# An antibody Fv against dihydrodipicolinate reductase

The target was dihydrodipicolinate reductase from Alphaproteobacteria.

Target sequence: MLRSLAICGVLMLAALPARAEFATVQDRATFLDLVAGRTLSRPMVTLKVTPDGAISGQGALWQVTGAWTWREGYFCRDLNWGGDALGYDCQVVLARGDTIRFVAERGRGDQAEFKLR

Starting Fv (chains H: and L:, each numbered sequentially; unprefixed residues are the target's): VH: EVQLLESGGGLVQPGGSLRLSCAASGFTFSNYDMSWVRQAPGKGLEWVSAISDDGSMIYYADSVKGRFTISRDNSKNTLYLQMNSLRAEDTAVYYCARDDPSSPVQFGLWGRGTLVTVSS VL: QSVLTQPPSVSAAPGQKVTISCSGSSSKKVINAFSWYQQLPGTAPKLLIYDNKKRQSGIPDRFSGSKSGTSATLGITGLQTGDEADYYCGTFDLSRQHIVFGGGTKLTVL

Computed backbone of the complex, before any changes:
Amino acid sequence: MLRSLAICGVLMLAALPARAEFATVQDRATFLDLVAGRTLSRPMVTLKVTPDGAISGQGALWQVTGAWTWREGYFCRDLNWGGDALGYDCQVVLARGDTIRFVAERGRGDQAEFKLR
Amino acid sequence: EVQLLESGGGLVQPGGSLRLSCAASGFTFSNYDMSWVRQAPGKGLEWVSAISDDGSMIYYADSVKGRFTISRDNSKNTLYLQMNSLRAEDTAVYYCARDDPSSPVQFGLWGRGTLVTVSS
Amino acid sequence: QSVLTQPPSVSAAPGQKVTISCSGSSSKKVINAFSWYQQLPGTAPKLLIYDNKKRQSGIPDRFSGSKSGTSATLGITGLQTGDEADYYCGTFDLSRQHIVFGGGTKLTVL
Repeated sequence: MLRSLAICGVLMLAALPARAEFATVQDRATFLDLVAGRTLSRPMVTLKVTPDGAISGQGALWQVTGAWTWREGYFCRDLNWGGDALGYDCQVVLARGDTIRFVAERGRGDQAEFKLR
Repeated sequence: EVQLLESGGGLVQPGGSLRLSCAASGFTFSNYDMSWVRQAPGKGLEWVSAISDDGSMIYYADSVKGRFTISRDNSKNTLYLQMNSLRAEDTAVYYCARDDPSSPVQFGLWGRGTLVTVSS
Repeated sequence: QSVLTQPPSVSAAPGQKVTISCSGSSSKKVINAFSWYQQLPGTAPKLLIYDNKKRQSGIPDRFSGSKSGTSATLGITGLQTGDEADYYCGTFDLSRQHIVFGGGTKLTVL
């Protein structure tokens, strides 16, 4: 009897999710609903991502420019930071509320998180 | 008028803990990102940790990850660094520094530092 | 090893000019947007230069910054004995996703 009540109690609490988990952003339209018209910000970096495939912003006291496309469920981008090309990379995108996460190298690499403002 | 003032440094044994505070005055603290930067005696500057203006984004140097916790209380205009499992190599002057996320100016304001000594 | 390499020391006479170099990497994971900080003896660091060449408010124009490729240079003209300090360059390291500092350069005014 106690085992059944504990299981039901845990399941009922789990069925009342007050918090979001990170969810994979699977298509371009969903991605743009998150980022278009908003600023992606974190300490030392602010960026804008626009529907025309442009990236712009300020990073670590410097201008950031670039281009992006959505390919096969990935955010693929080229960036110039302070005039230096950072190289092409395709990234997994995840979101949780106003937080967006990019995971480099198709999800196998480093991650970066930004607040959507 | 505009200033940052660190406190909470002192002598502690290896494996011990300290909590640093950084009191901000003369500006709207909640509009700024904050960092901790340290300097071992006779050595250069090492960035330690950063926290966003609303506290939602937090970063650590690899050398302190898992041992140090940055936090802030915007209602008290105070930045904190909880330092646990302290090691001799954590001995340094610890500075807080302000970063304006809306401006290219970075670390334009520093506190005067607080000394942490980790020694037996 | 430090991502940013600075000479350990430089010296020049009062009234003269000195330059301090900061060499970055050509790695695509390293950003070459530079800031410069002065640390007078016994004091906190102070921002001098940001965005490669822009002076922080209150910094005299005898302090200048420049960038060439992956390297930055701090120039100081009309040297004064009060300029004797440690000087640090800083940049954003993309792979670490935070600022990194050079090892520092001690300026002696002889």

All structures and outcomes here came from computation, and no affinity was measured.

## 1. Substitutions at H:Tyr59, L:Ile31 and L:Asp51

The first mutant had phenylalanine in place of H:Tyr59, methionine in place of L:Ile31 and serine in place of L:Asp51. It underperformed the starting design in silico.

H:Tyr59 in CDR-H2 had rested against target Arg42 and Pro43, L:Ile31 in CDR-L1 had lain against Trp81, and L:Asp51 in CDR-L2 had grazed Leu61 and Trp62. The mutant could not be placed reliably, so the loss of a hydroxyl, a branched side chain and a charge could not be weighed separately. The starting design remained the current lead.

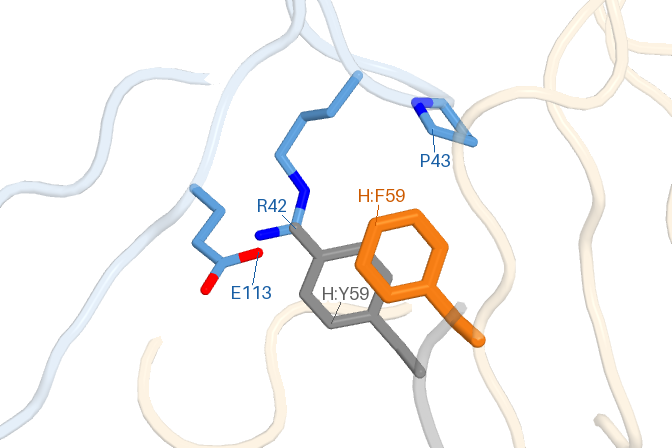
Phenylalanine in place of H:Tyr59 beside Arg42, Pro43 and Glu113, with the old side chain gray, the new one orange and target residues blue. These views use one predicted model apiece and draw its polar contacts as dashes; the text goes by what most predictions agree on, which may be fewer bonds.

## 2. Substitution at H:Ser102

With aspartate in place of H:Ser102, the Fv was predicted to bind much worse than the current lead.

This CDR-H3 serine had no consistent contact with the target, and the mutant's binding mode was uncertain. The contacts offered no explanation for the drop.

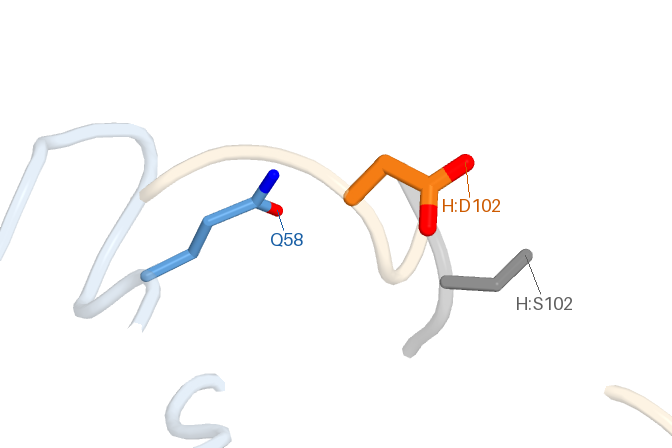
Aspartate in place of H:Ser102 near Gln58, overlaid on the earlier design's pose.

## 3. Substitutions at H:Ala50, H:Tyr59 and L:Leu94

This mutant combined leucine in place of H:Ala50, phenylalanine in place of H:Tyr59 and histidine in place of L:Leu94. It was expected to be a far weaker binder.

H:Ala50 and H:Tyr59 had both met Pro43, while L:Leu94 in CDR-L3 had sat against Trp81 and Leu86. No dependable pose emerged. Leucine may have crowded the proline, or polar histidine may have suited the hydrophobic patch poorly, but neither was tested alone.

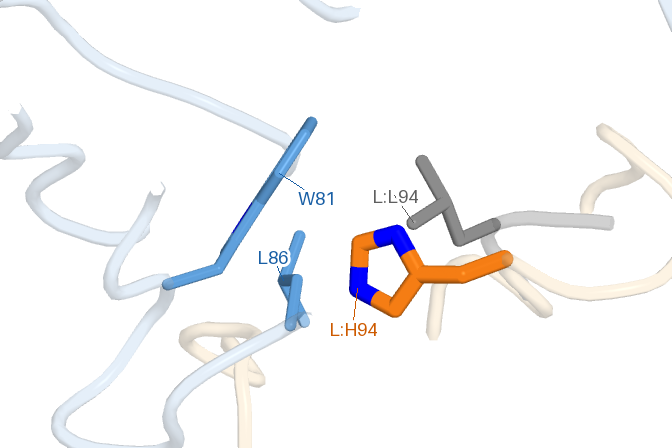
Histidine in place of L:Leu94 with Trp81 and Leu86, overlaid on the earlier design's pose.

## 4. Substitutions at H:Gly108 and L:Gln97

Isoleucine in place of H:Gly108 was paired with asparagine in place of L:Gln97. The pair outperformed the current lead in silico by a wide margin.

In CDR-L3, L:Gln97 had hydrogen-bonded to Arg42 through both backbone and side chain, and to the backbone of Gln111. The shorter asparagine kept a side-chain bond to Arg42, lay against that residue and bonded to the backbone of Pro43. Neither glycine nor isoleucine at H:108, in CDR-H3, touched the target consistently, although isoleucine could have restricted the loop's shape.

Elsewhere, H:Pro101 settled against Met44 and L:Ala33 against Gly82, and L:Asn32 switched from its side chain to its backbone in bonding to Asp84. H:Asp99 lost its bond to the Met44 backbone, and H:Gln106 left Leu61. The gain could not be assigned to either substitution, and both were carried forward in the new lead.

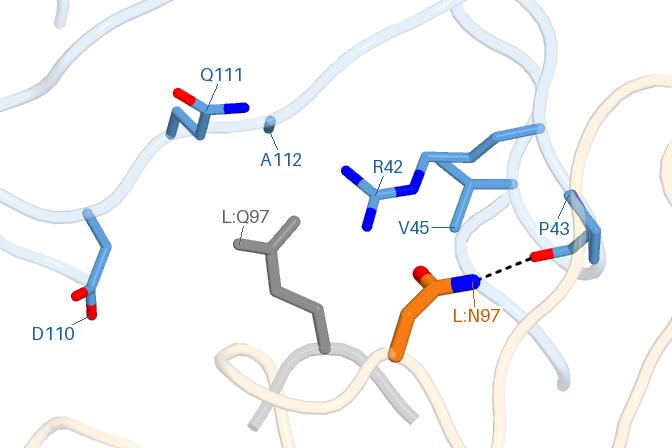
Asparagine in place of L:Gln97 among Arg42, Pro43, Val45, Asp110, Gln111 and Ala112.

## 5. Substitution at L:Ile31

Serine in place of L:Ile31 was expected to reduce affinity sharply.

In the current lead, the isoleucine lay against both Trp62 and Trp81. The mutant had no well-defined pose. A small, polar serine probably could not cover these indole rings as the branched hydrocarbon had.

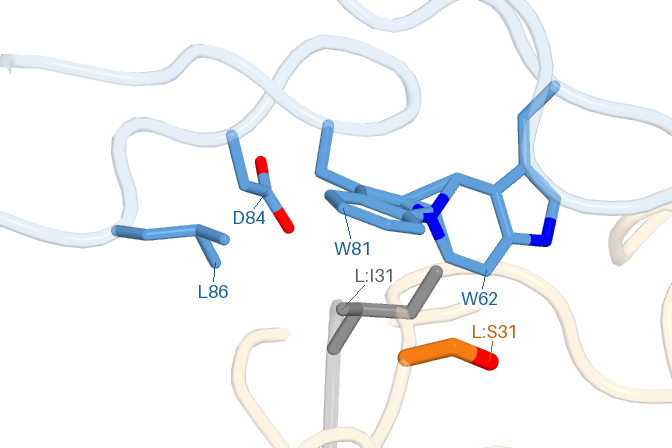
Serine in place of L:Ile31 with Trp62, Trp81, Asp84 and Leu86.

## 6. Substitutions at H:Pro101 and L:Thr91

A mutant with asparagine in place of H:Pro101 and isoleucine in place of L:Thr91 underperformed heavily in silico.

The asparagine preserved proline's contact with Met44 and added a hydrogen bond to its backbone. In CDR-L3, threonine had brushed Trp62, whereas isoleucine made no lasting contact. CDR-L1 also loosened: L:Phe34 lost its backbone bond to Trp62, L:Ser35 left the same residue, and L:Asn32 no longer lay against Asp84. These losses may have outweighed the new bond.

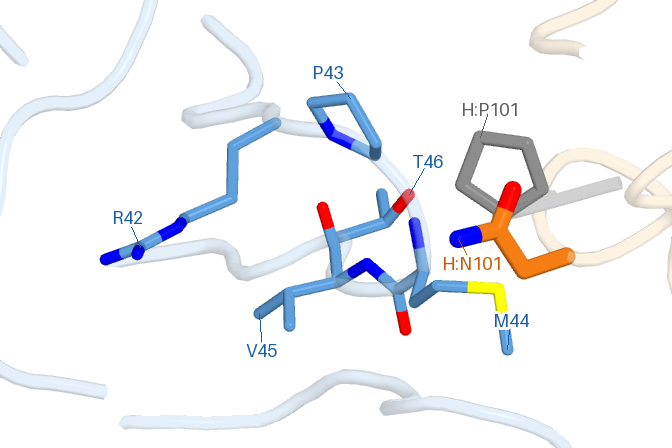
Asparagine in place of H:Pro101 beside the target stretch from Arg42 to Thr46.

## 7. Substitutions at H:Gln106, L:Ala33 and L:Phe92

Here the substitutions were aspartate in place of H:Gln106 and proline in place of both L:Ala33 and L:Phe92. Predicted binding was much worse.

H:Gln106 in CDR-H3 had no regular partner, but L:Ala33 had fitted against Trp62 and Gly82, and L:Phe92 in CDR-L3 had spanned Met44, Ala60, Trp62 and Trp81. The mutant's position was unresolved. Removing that central aromatic ring was a plausible cause, as was constraining the loop backbones with proline.

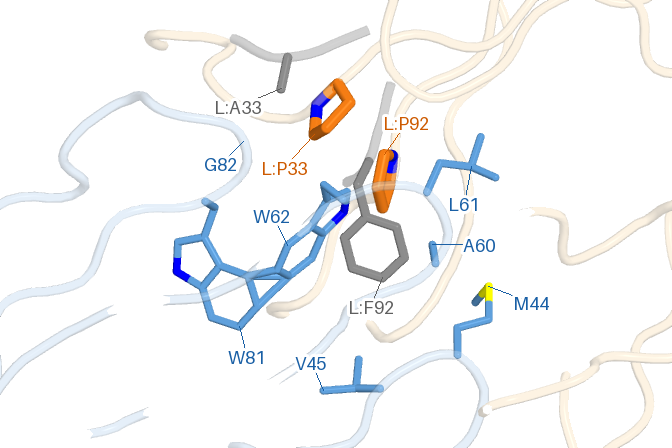
Proline in place of L:Phe92 and L:Ala33, with Met44, Ala60, Trp62, Trp81 and Gly82 among the target residues drawn.

## 8. Substitutions at H:Tyr59, L:Leu94 and L:Ser95

Asparagine in place of H:Tyr59, tyrosine in place of L:Leu94 and threonine in place of L:Ser95 together gave a far weaker expected binder.

The original residues had met Pro43, the Trp81–Leu86 patch and, marginally, Asp110, respectively. No trustworthy complex was obtained. As in mutant 3, both H:Tyr59 and L:Leu94 had been replaced, which suggested that at least one mattered without showing which.

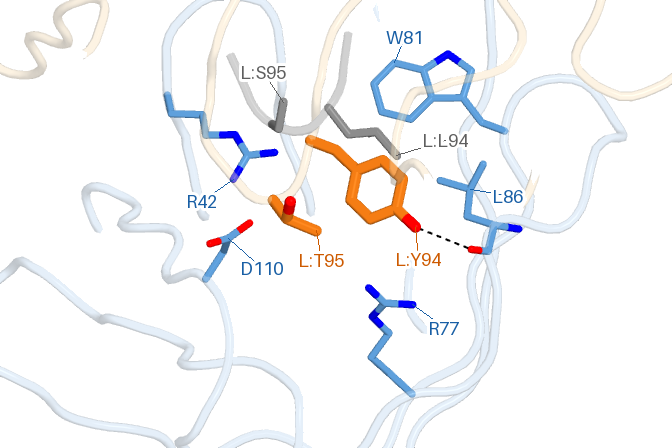
Tyrosine in place of L:Leu94 and threonine in place of L:Ser95, with Arg42, Arg77, Trp81, Leu86 and Asp110.

## 9. Substitutions at L:Lys29 and L:Asp51

This mutant carried asparagine in place of L:Lys29 and glutamate in place of L:Asp51. It was predicted to bind worse than the current lead.

The CDR-L1 lysine had no stable contact, and its replacement only skimmed Asp110. L:Asp51 had lain against Trp62 and formed a backbone-to-backbone bond with Leu61. Glutamate stayed on Trp62 and reached the Gln63 backbone, but lacked the Leu61 bond.

H:Asp33 gained a bond to the Met44 backbone, while the bonds from L:Phe34 to Trp62 and from framework L:Lys67 to the Gly82 backbone disappeared. The longer acid may have nudged the light chain out of register.

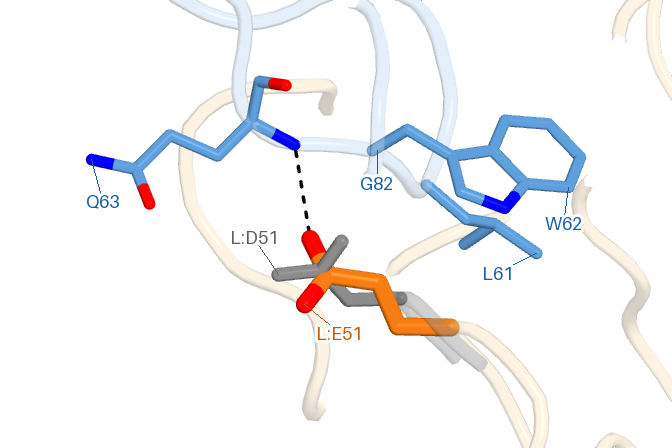
Glutamate in place of L:Asp51 with Leu61, Trp62, Gln63 and Gly82.

## 10. Substitution at H:Ser52

With valine in place of H:Ser52, the design fell far short of the current lead in silico.

This CDR-H2 serine had sat against Pro43, and the mutant yielded no convincing pose. Although valine is more hydrophobic, its branching may have been too bulky here, or the loop may have needed the hydroxyl.

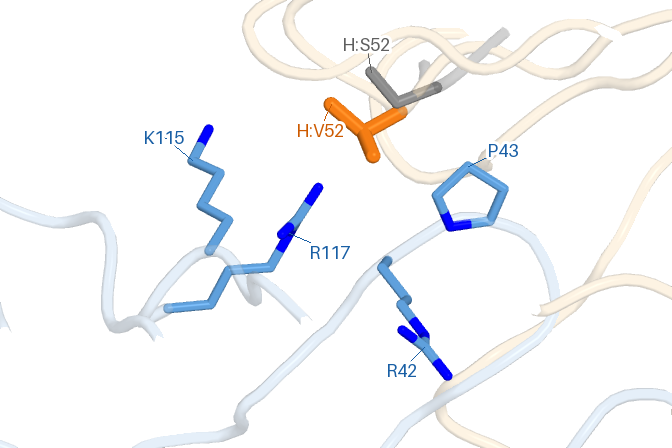
Valine in place of H:Ser52 with Arg42, Pro43, Lys115 and Arg117.

## 11. Substitutions at H:Pro101 and L:Ala33

Alanine in place of H:Pro101, together with lysine in place of L:Ala33, was expected to reduce affinity greatly.

The proline had contacted Met44, and the alanine Trp62 and Gly82. The mutant could not be positioned with confidence. A long, charged lysine might not have fitted where a methyl group had, and losing proline might have loosened CDR-H3.

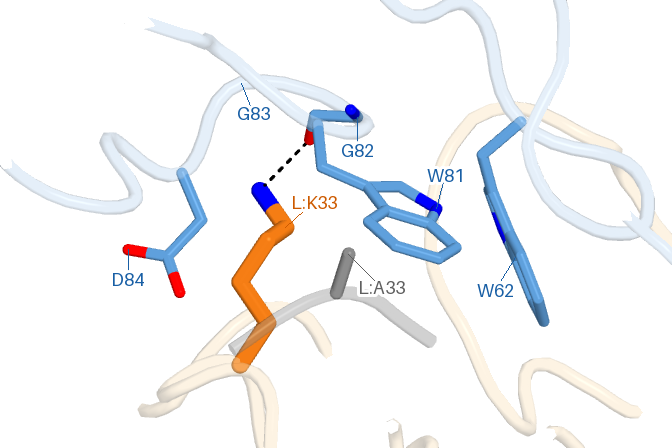
Lysine in place of L:Ala33 with Trp62, Trp81, Gly82, Gly83 and Asp84.

## 12. Substitutions at H:Ser102 and L:Asp51

The Fv with asparagine in place of H:Ser102 and tryptophan in place of L:Asp51 was expected to be a much weaker binder.

The serine had no persistent contact, whereas the aspartate had bonded to Leu61 and leaned on Trp62. The new pose was indeterminate. An indole may have been too large beside Trp62, but mutant 2 had shown that changing H:Ser102 alone could also be costly.

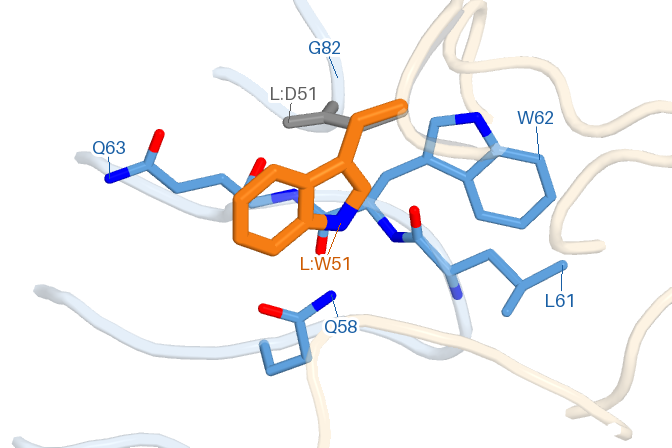
Tryptophan in place of L:Asp51 with Gln58, Leu61, Trp62, Gln63 and Gly82, overlaid on the earlier design's pose.

## 13. Substitution at L:Ala33

Given asparagine in place of L:Ala33, the Fv was predicted to bind far worse.

The alanine's fit against Trp62 and Gly82 gave way to an uncertain pose. This isolated substitution suggested that the site had room for little more than a methyl group, consistent with the proline and lysine mutants.

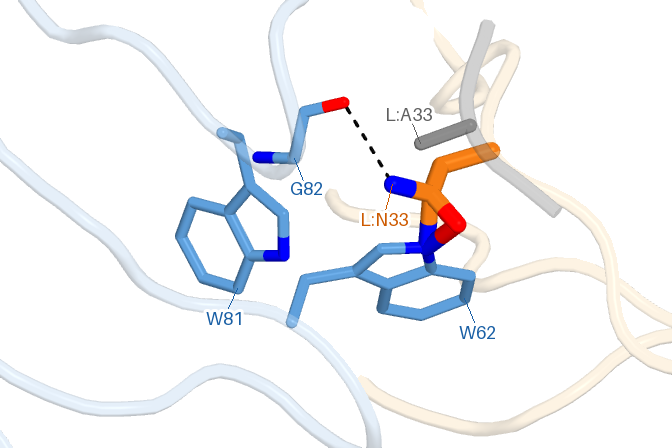
Asparagine in place of L:Ala33 with Trp62, Trp81 and Gly82.

## 14. Substitutions at H:Asp99 and L:Ser35

Threonine in place of both H:Asp99 and L:Ser35 underperformed severely in silico.

H:Asp99 in CDR-H3 had only grazed Met44, and L:Ser35 in CDR-L1 had rested on Trp62. No reliable arrangement was found. An extra methyl beside Trp62 or the loss of a loop-shaping carboxylate could have been responsible.

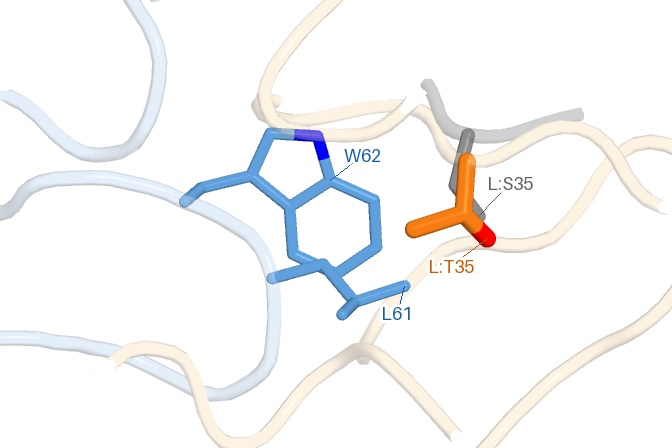
Threonine in place of L:Ser35 with Leu61 and Trp62, overlaid on the earlier design's pose.

## 15. Substitutions at H:Asp100, H:Ser102 and H:Ser103

This mutant had serine in place of H:Asp100, aspartate in place of H:Ser102 and glutamate in place of H:Ser103. The combination was expected to enhance affinity.

None of these CDR-H3 positions had held a steady contact, and afterward only H:Asp102 reached the target, brushing Thr46. Elsewhere, H:Asp33 bonded to the Met44 backbone, H:Asp54 gained a salt bridge to Arg117, and H:Ile108 met Leu61. H:Asp54 stopped packing against Lys115, and L:Ile99 left Ala60.

The effect was probably indirect, through loop shape or charge placement. Aspartate at H:102 had fared very poorly in mutant 2, so its effect appeared to depend on the surrounding sequence. All three substitutions entered the current lead.

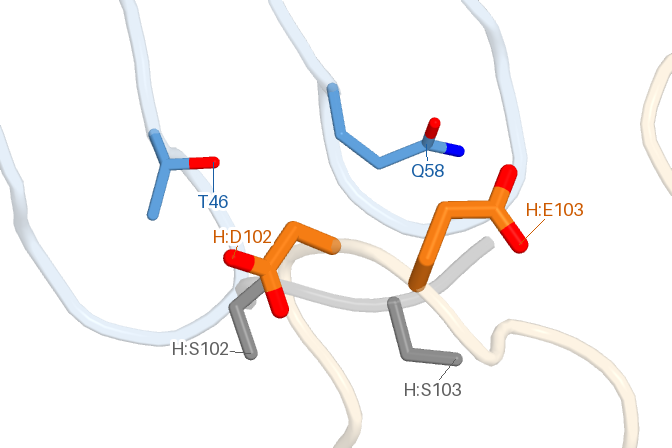
Aspartate in place of H:Ser102 and glutamate in place of H:Ser103, with Thr46 and Gln58.

## 16. Substitution at L:His98

With leucine in place of L:His98, the mutant outperformed the current lead in silico.

The CDR-L3 histidine had made no consistent contact. Leucine lightly touched Met44, while neighboring L:Ile99 lost its contact with that residue. A nonpolar side chain may have suited the methionine's surroundings, but the contacts did not clearly explain the gain. The substitution was kept.

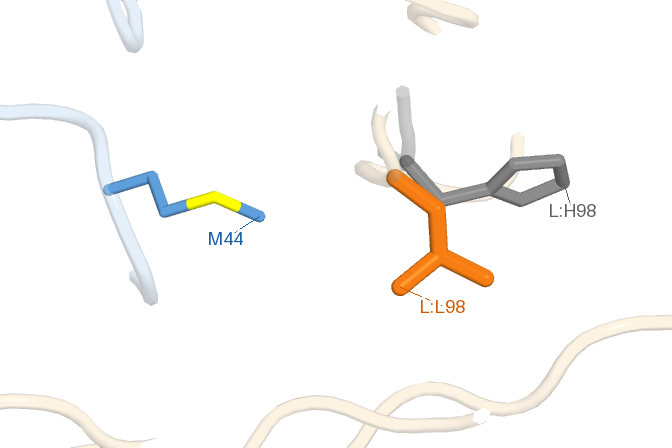
Leucine in place of L:His98 beside Met44.

## Final design and target preferences

Mutant 16 was the best design overall, with sequence: VH: EVQLLESGGGLVQPGGSLRLSCAASGFTFSNYDMSWVRQAPGKGLEWVSAISDDGSMIYYADSVKGRFTISRDNSKNTLYLQMNSLRAEDTAVYYCARDSPDEPVQFILWGRGTLVTVSS VL: QSVLTQPPSVSAAPGQKVTISCSGSSSKKVINAFSWYQQLPGTAPKLLIYDNKKRQSGIPDRFSGSKSGTSATLGITGLQTGDEADYYCGTFDLSRNLIVFGGGTKLTVL

It carried H:Ser100, H:Asp102, H:Glu103, H:Ile108, L:Asn97 and L:Leu98. Its interface was modelled with confidence, and it was predicted to bind far better than the starting Fv.

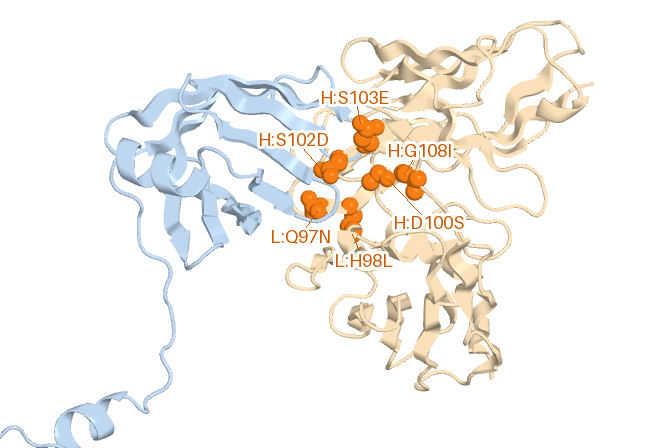
The final complex, with the target pale blue, the binder pale orange and side chains that differ from the start as orange spheres.

The predictions favored hydrophobic cover for Trp62 and Trp81, supplied by L:Ile31 and L:Phe92, with L:Leu94 extending onto Leu86 and H:Ile108 against Leu61. They also favored small residues in close quarters: L:Ala33 against Trp62 and Gly82, and H:Ser52 against Pro43. H:Met57, H:Tyr59 and H:Trp47 completed the packing along Arg42–Met44.

Polar contacts surrounded this core. H:Asp53 and H:Asp54 supplied acids for the basic Lys115–Arg117 patch, though neither was varied. The short amide of L:Asn97 bonded to Arg42 and the Pro43 backbone, and L:Asp51 and L:Phe34 used their backbones to hold Leu61 and Trp62.

The clearest things to avoid, according to the predictions, were a small polar residue at L:31 and added bulk at L:33 or H:52. Replacing H:Tyr59, H:Pro101, L:Asp51, L:Phe92 or L:Leu94 was also disfavored, but only ever in combination with other substitutions. Added acidity at H:102 was favored only in a CDR-H3 that had changed around it.